The starting design is a 124-residue nanobody that sits against the cytochrome b5 heme-binding domain of human neudesin, mainly through CDR2 and CDR3.

Target sequence: VRLFTEEELARYGGEEEDQPIYLAVKGVVFDVTSGKEFYGRGAPYNALTGKDSTRGVAKMSLDPADLTHDTTGLTAKELEALDEVF

Starting nanobody: EVQLLESGGGEVQPGGSLRLSCAASGFTVSDYNMSWYRQAPGKQREWVSIILSSGSIDYAESVKGRFTISRDNAKNTLYLQMSSLRAEDTAVYYCARGASSRFKFGAEEIGYYWGQGTLVTVKP

Folding the sequences together gives this model.
Amino acid sequence: VRLFTEEELARYGGEEEDQPIYLAVKGVVFDVTSGKEFYGRGAPYNALTGKDSTRGVAKMSLDPADLTHDTTGLTAKELEALDEVF
Amino acid sequence: EVQLLESGGGEVQPGGSLRLSCAASGFTVSDYNMSWYRQAPGKQREWVSIILSSGSIDYAESVKGRFTISRDNAKNTLYLQMSSLRAEDTAVYYCARGASSRFKFGAEEIGYYWGQGTLVTVKP
Repeated sequence: VRLFTEEELARYGGEEEDQPIYLAVKGVVFDVTSGKEFYGRGAPYNALTGKDSTRGVAKMSLDPADLTHDTTGLTAKELEALDEVF
Repeated sequence: EVQLLESGGGEVQPGGSLRLSCAASGFTVSDYNMSWYRQAPGKQREWVSIILSSGSIDYAESVKGRFTISRDNAKNTLYLQMSSLRAEDTAVYYCARGASSRFKFGAEEIGYYWGQGTLVTVKP
């Protein structure tokens, strides 16, 4: 098990074809390399990668303001959505 | 049966506009992540735009400011309004529905349902 700083995690945002693709939700790192069709460079969900995207996942949002770990103001349904990834 | 039927393609001069439509059946468009892709001759299929079930929208960098994705829930139809068209926009455009209304990270199936495409040709 490897712990990632924000700086280390940022390296795995799909820009390099020979590197895995990671994202974090509630501090837990997920390997989404098998889904590079969706998460890789130039793919629709790439904005979530290389960072803790808790808020964006909860809200189903790719808005830059939601690409963060901040859960302030999330509704009960949005919090439930986070549980589905685990 | 999930079905997606694209229409609205055609020939257009540079700088022109077209609106593509994707009529959906077998599901409700607002319940899923819906996207447009395109494939130019000799090139790999590339992502163009997405509208998430939440209504959140994003675009590929090459089309930002020129293309607008939208949906009409009453007609169960996805649209792509294209303007300021260029020769490099020539491609077969595909409508796609995500397999799920949510993001999936694990070993679960991740995929799209695809239409048959509509050809857009930008002529000099």

Structures and effects on binding are all computational predictions, not measurements. Numbering is sequential along each chain and follows no antibody scheme.

In CDR3, Phe103 rests against target Tyr45, Leu48, Val57 and Met60, while Phe105 occupies a hydrophobic patch that includes target Leu23, Val25, Phe30 and Tyr39. Binder Ile110 and Tyr112 meet target Phe38, and CDR2 runs along target Met60 to Asp63.

In round 1, Phe103→Met is predicted to weaken the interface. Methionine reaches the same target residues, Tyr45, Leu48, Val57 and Met60, so a flexible chain may simply fill this site less well than a rigid aromatic ring. Phenylalanine stays.

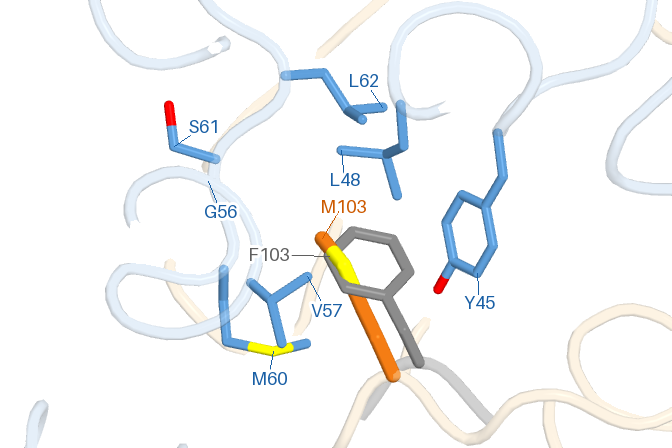
Phe103→Met, with the old side chain gray, the new one orange and target residues blue, including Tyr45, Leu48, Val57 and Met60. Each close-up shows one of several predicted models, with close polar atoms joined by dashes; the text counts only contacts that most of the models share.

Round 2 pairs Ile50→Phe with Leu52→Ser, and the predicted outcome is a large loss of affinity. Binder Ile50 lay against target Pro44 and Tyr45, and binder Leu52 against target Met60, Ser61 and Leu62. The variant cannot be placed reliably, so crowding by the ring and lost hydrophobic cover are only possible explanations. Both edits are dropped.

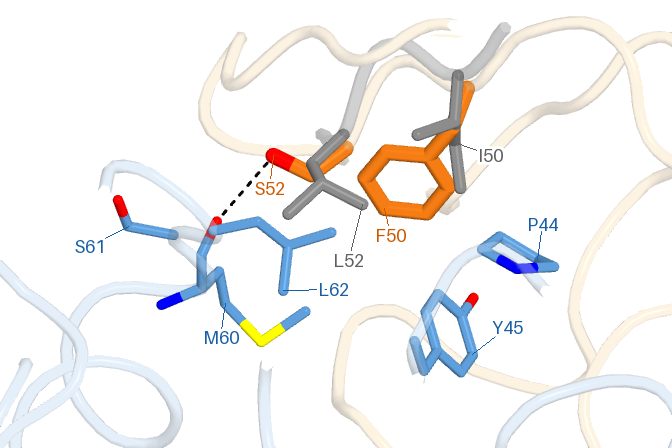
Ile50→Phe and Leu52→Ser, with target Pro44, Tyr45, Met60, Ser61 and Leu62.

In round 3, Lys104→Met is expected to preserve the affinity of the best design so far. Either residue hydrogen-bonds to target Tyr39 through its own backbone, which probably explains the tolerance. Lysine stays.

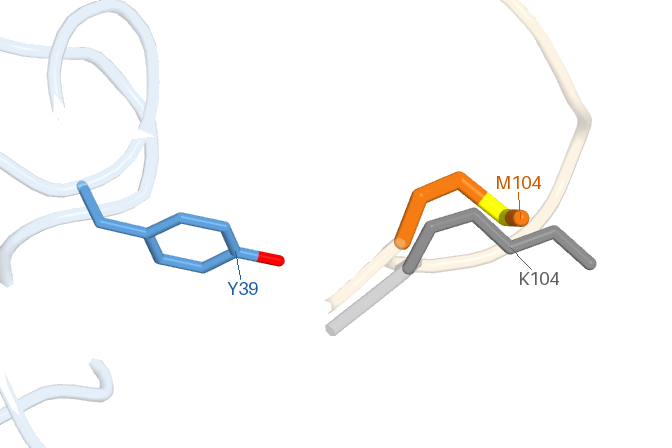
Lys104→Met, with target Tyr39.

Under Asp58→Trp in round 4, the modelled interface is neither stronger nor weaker. Aspartate only grazes target Leu62, whereas tryptophan lies against it and target Asp63. Binder Leu52 and Ser54 lose contacts around target Met60, perhaps offsetting that gain. The edit is not kept.

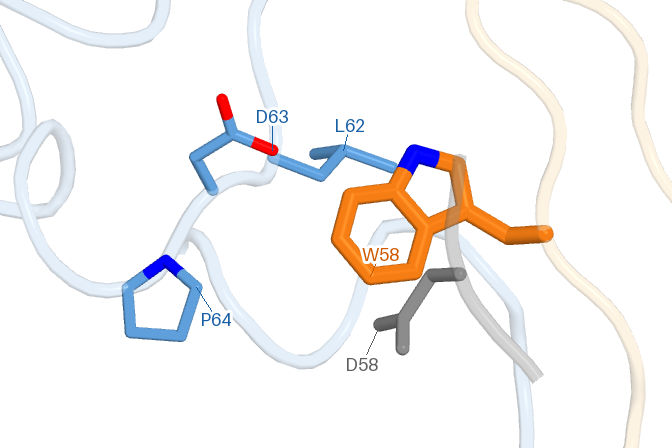
Asp58→Trp, with target Leu62, Asp63 and Pro64.

For Gly98→Asp with Tyr112→Leu in round 5, the prediction is a gain of affinity. Glycine had no steady partner, but aspartate hydrogen-bonds to target Tyr45, whose hydroxyl suits a carboxylate. Leucine keeps the contact with target Phe38 that binder Tyr112 made. The new bond is a plausible contributor, although neither edit is tested alone. Both are carried forward.

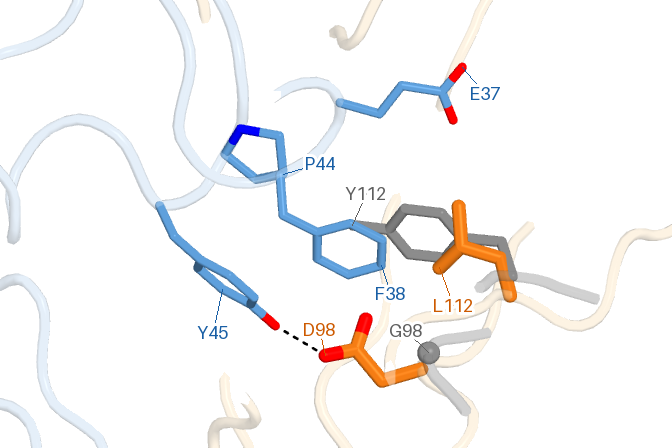
Gly98→Asp and Tyr112→Leu, with target Glu37, Phe38, Pro44 and Tyr45.

In round 6, Gly111→Phe is predicted, with some doubt, to reduce affinity. Like glycine, the ring only brushes target Phe38. Elsewhere, hydrogen bonds to target Tyr39 and the backbone of target Asp63 disappear, suggesting that bulk here shifts the fit. Glycine stays.

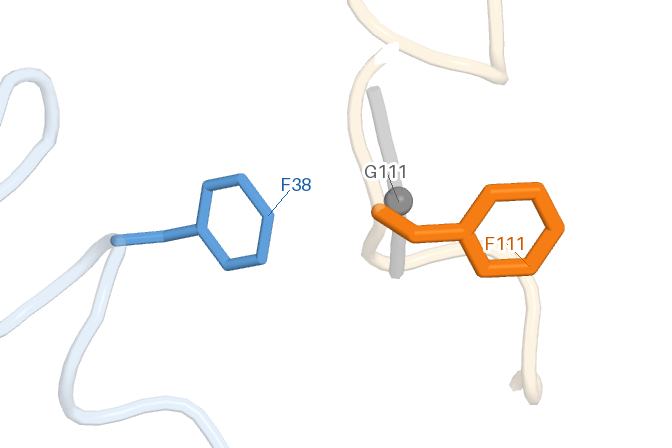
Gly111→Phe, with target Phe38.

Under Asp98→Val and Ala107→Leu in round 7, the computed interface becomes weaker. Valine cannot maintain the hydrogen bond to target Tyr45, and leucine makes less contact with target Ser34 than the smaller alanine did. Either loss could matter, and neither edit is kept.

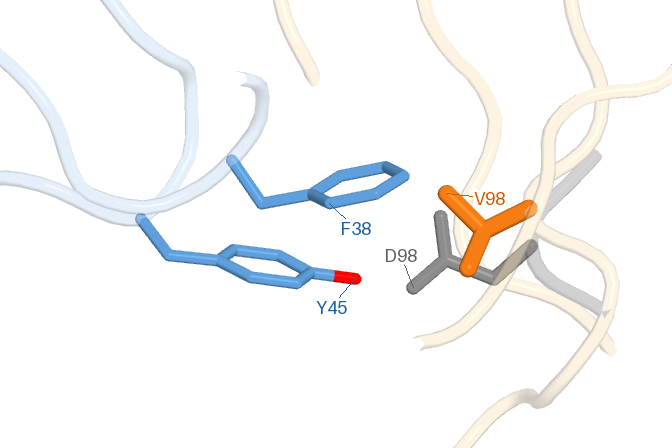
Asp98→Val, with target Phe38 and Tyr45.

Round 8 introduces Ser101→Pro, with a slight predicted gain of affinity. Both residues scarcely reach target Met60, but binder Asp98 now also leans on target Phe38. Proline restricts the backbone and may steady CDR3 in its bound shape. This becomes the best design so far.

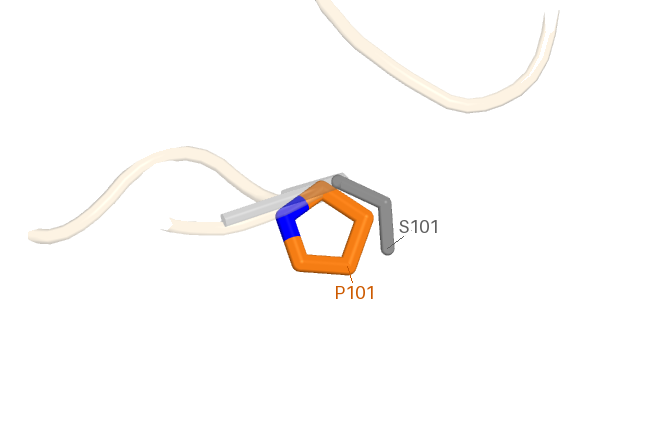
Ser101→Pro, with no target residue close enough to be drawn.

In round 9, Asp58→Asn is predicted to leave affinity about level. The amide skims target Pro44 and Leu62, much as the acid skimmed the latter, so charge at this peripheral position appears unimportant. Aspartate stays.

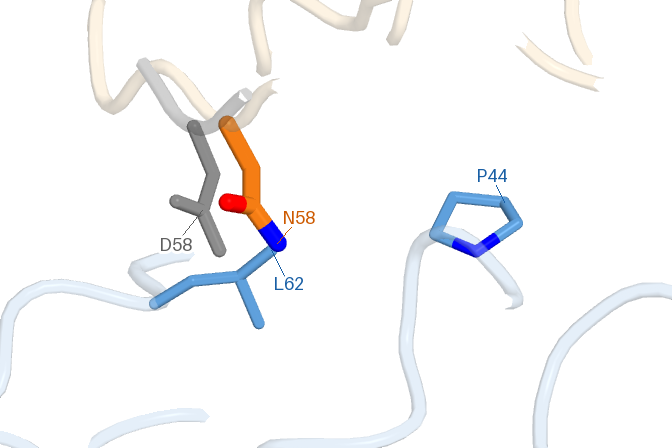
Asp58→Asn, with target Pro44 and Leu62.

With Ile57→Thr in round 10, the interface is expected to be about as strong as before. Both side chains have only marginal contact with target Asp63, which may be why a smaller, polar one makes little difference. Isoleucine is retained.

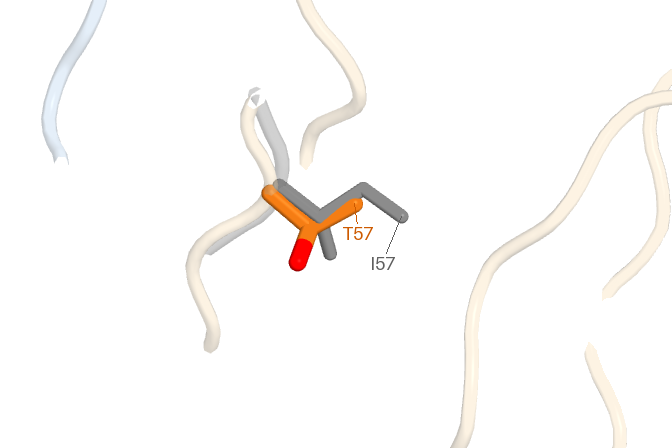
Ile57→Thr, with no target residue near enough to show.

For Phe103→Trp in round 11, the prediction is essentially no change in affinity. Tryptophan keeps phenylalanine's partners, reaches target Val85 and hydrogen-bonds to the backbone of target Val57. Taken with the methionine result, this suggests that the site favors an aromatic ring without rewarding a larger one. The edit is not adopted.

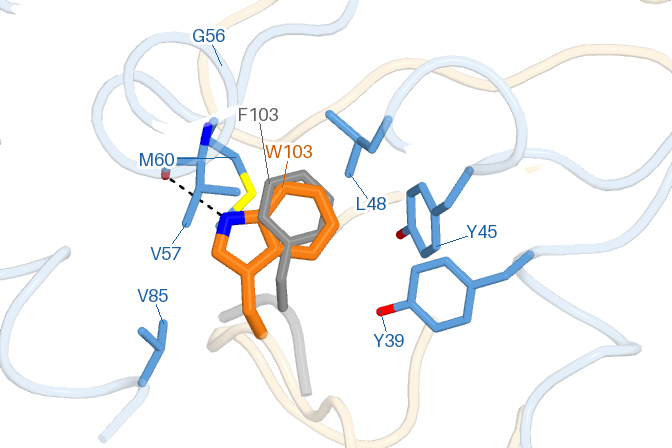
Phe103→Trp, with target residues including Tyr45, Leu48, Val57, Met60 and Val85.

In round 12, Arg102→Gly is predicted to match the best design so far in affinity. Glycine gives up arginine's contact with target Ala81 and its salt bridge to target Glu84. Salt bridges often yield little net energy when water competes for the charges, as may happen here. Arginine stays.

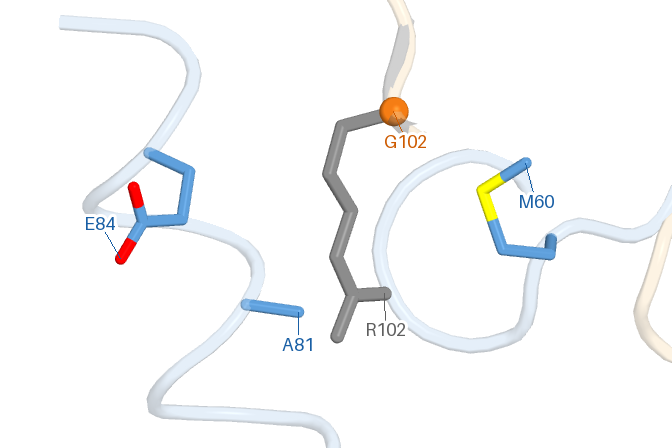
Arg102→Gly, with target Met60, Ala81 and Glu84.

Under Glu109→Asp and Ile110→Phe in round 13, the modelled interface neither strengthens nor weakens. Neither acid engages the target steadily. Phenylalanine extends isoleucine's contact with target Phe38 to target Ser34, Gly35 and Tyr39, while contacts elsewhere come and go. The contacts do not settle why the wider footprint brings no benefit. Both edits are set aside.

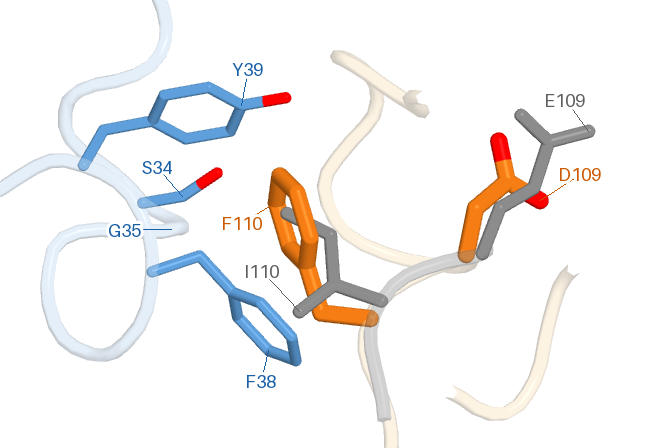
Glu109→Asp and Ile110→Phe, with target Ser34, Gly35, Phe38 and Tyr39.

Round 14 makes the edit Gly106→Ser, and the predicted outcome is a gain of affinity. Glycine had no stable contact, whereas serine lightly touches target Ser34 and Gly35, and binder Ile110 now also meets target Gly35. These small changes hardly explain the gain, though serine may limit loop flexibility. The edit is carried forward.

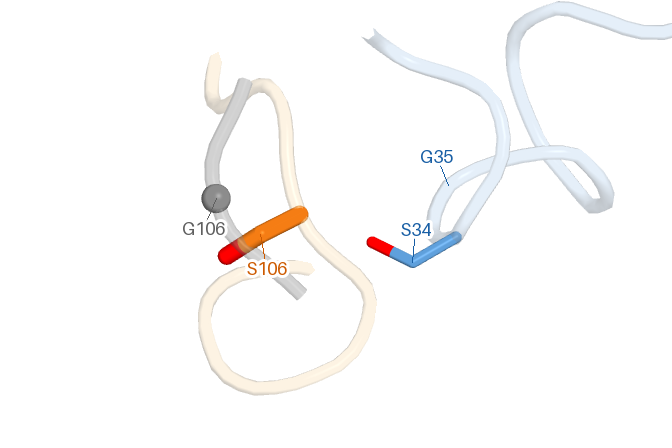
Gly106→Ser, with target Ser34 and Gly35.

In round 15, Asp58→Leu with Ile110→Asn is expected to reduce affinity. Leucine settles against target Leu62, which aspartate only grazed. Asparagine keeps isoleucine's contact with target Phe38 but not with target Gly35, and binder Ala107 loses its backbone hydrogen bond to target Ser34. Since other edits at position 58 are neutral, the polar residue at 110 is the likelier cause, though it is not isolated. Neither edit is kept.

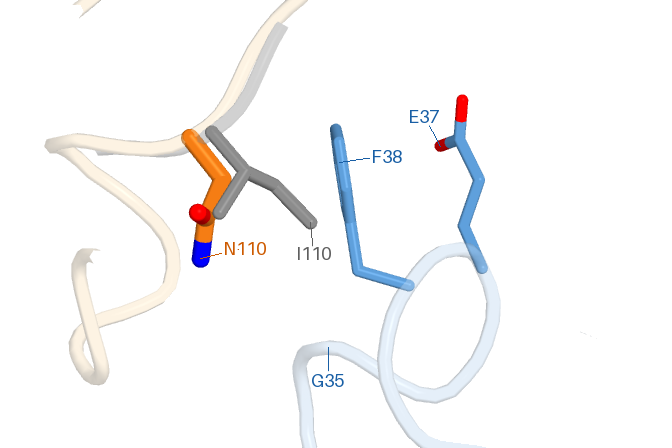
Ile110→Asn, with target Gly35, Glu37 and Phe38.

The best design overall carries Gly98→Asp, Ser101→Pro, Gly106→Ser and Tyr112→Leu. Its interface is modelled with confidence and is predicted to be far better than the starting one.

Final nanobody: EVQLLESGGGEVQPGGSLRLSCAASGFTVSDYNMSWYRQAPGKQREWVSIILSSGSIDYAESVKGRFTISRDNAKNTLYLQMSSLRAEDTAVYYCARDASPRFKFSAEEIGLYWGQGTLVTVKP

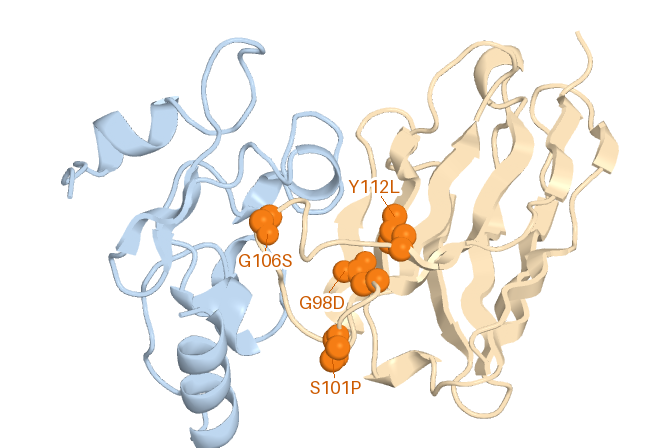
The final complex, with the target pale blue, the binder pale orange and side chains that differ from the start as orange spheres.

Against this target, the predictions favor a CDR3 that brings aromatic rings to hydrophobic surfaces: phenylalanine or tryptophan at 103, alongside Phe105, which makes broad contact but is never varied. They favor binder Asp98, bonded to target Tyr45, together with binder Leu112 against target Phe38, and probably a hydrophobic residue at 110. Proline at 101 helps slightly and serine at 106 more clearly, perhaps by shaping the loop. In CDR2, they favor keeping the aliphatic pair Ile50 and Leu52, with Ser54 and Ser56 hydrogen-bonding to the target backbone.

The predictions disfavor methionine at 103, probably bulk at 111, and the binder combinations Val98 with Leu107, Leu58 with Asn110 and, above all, Phe50 with Ser52. Binder positions 57, 58, 102 and 104 tolerate the single edits tried, and the extra contacts of larger aromatic side chains at 58, 103 or 110 bring no predicted gain.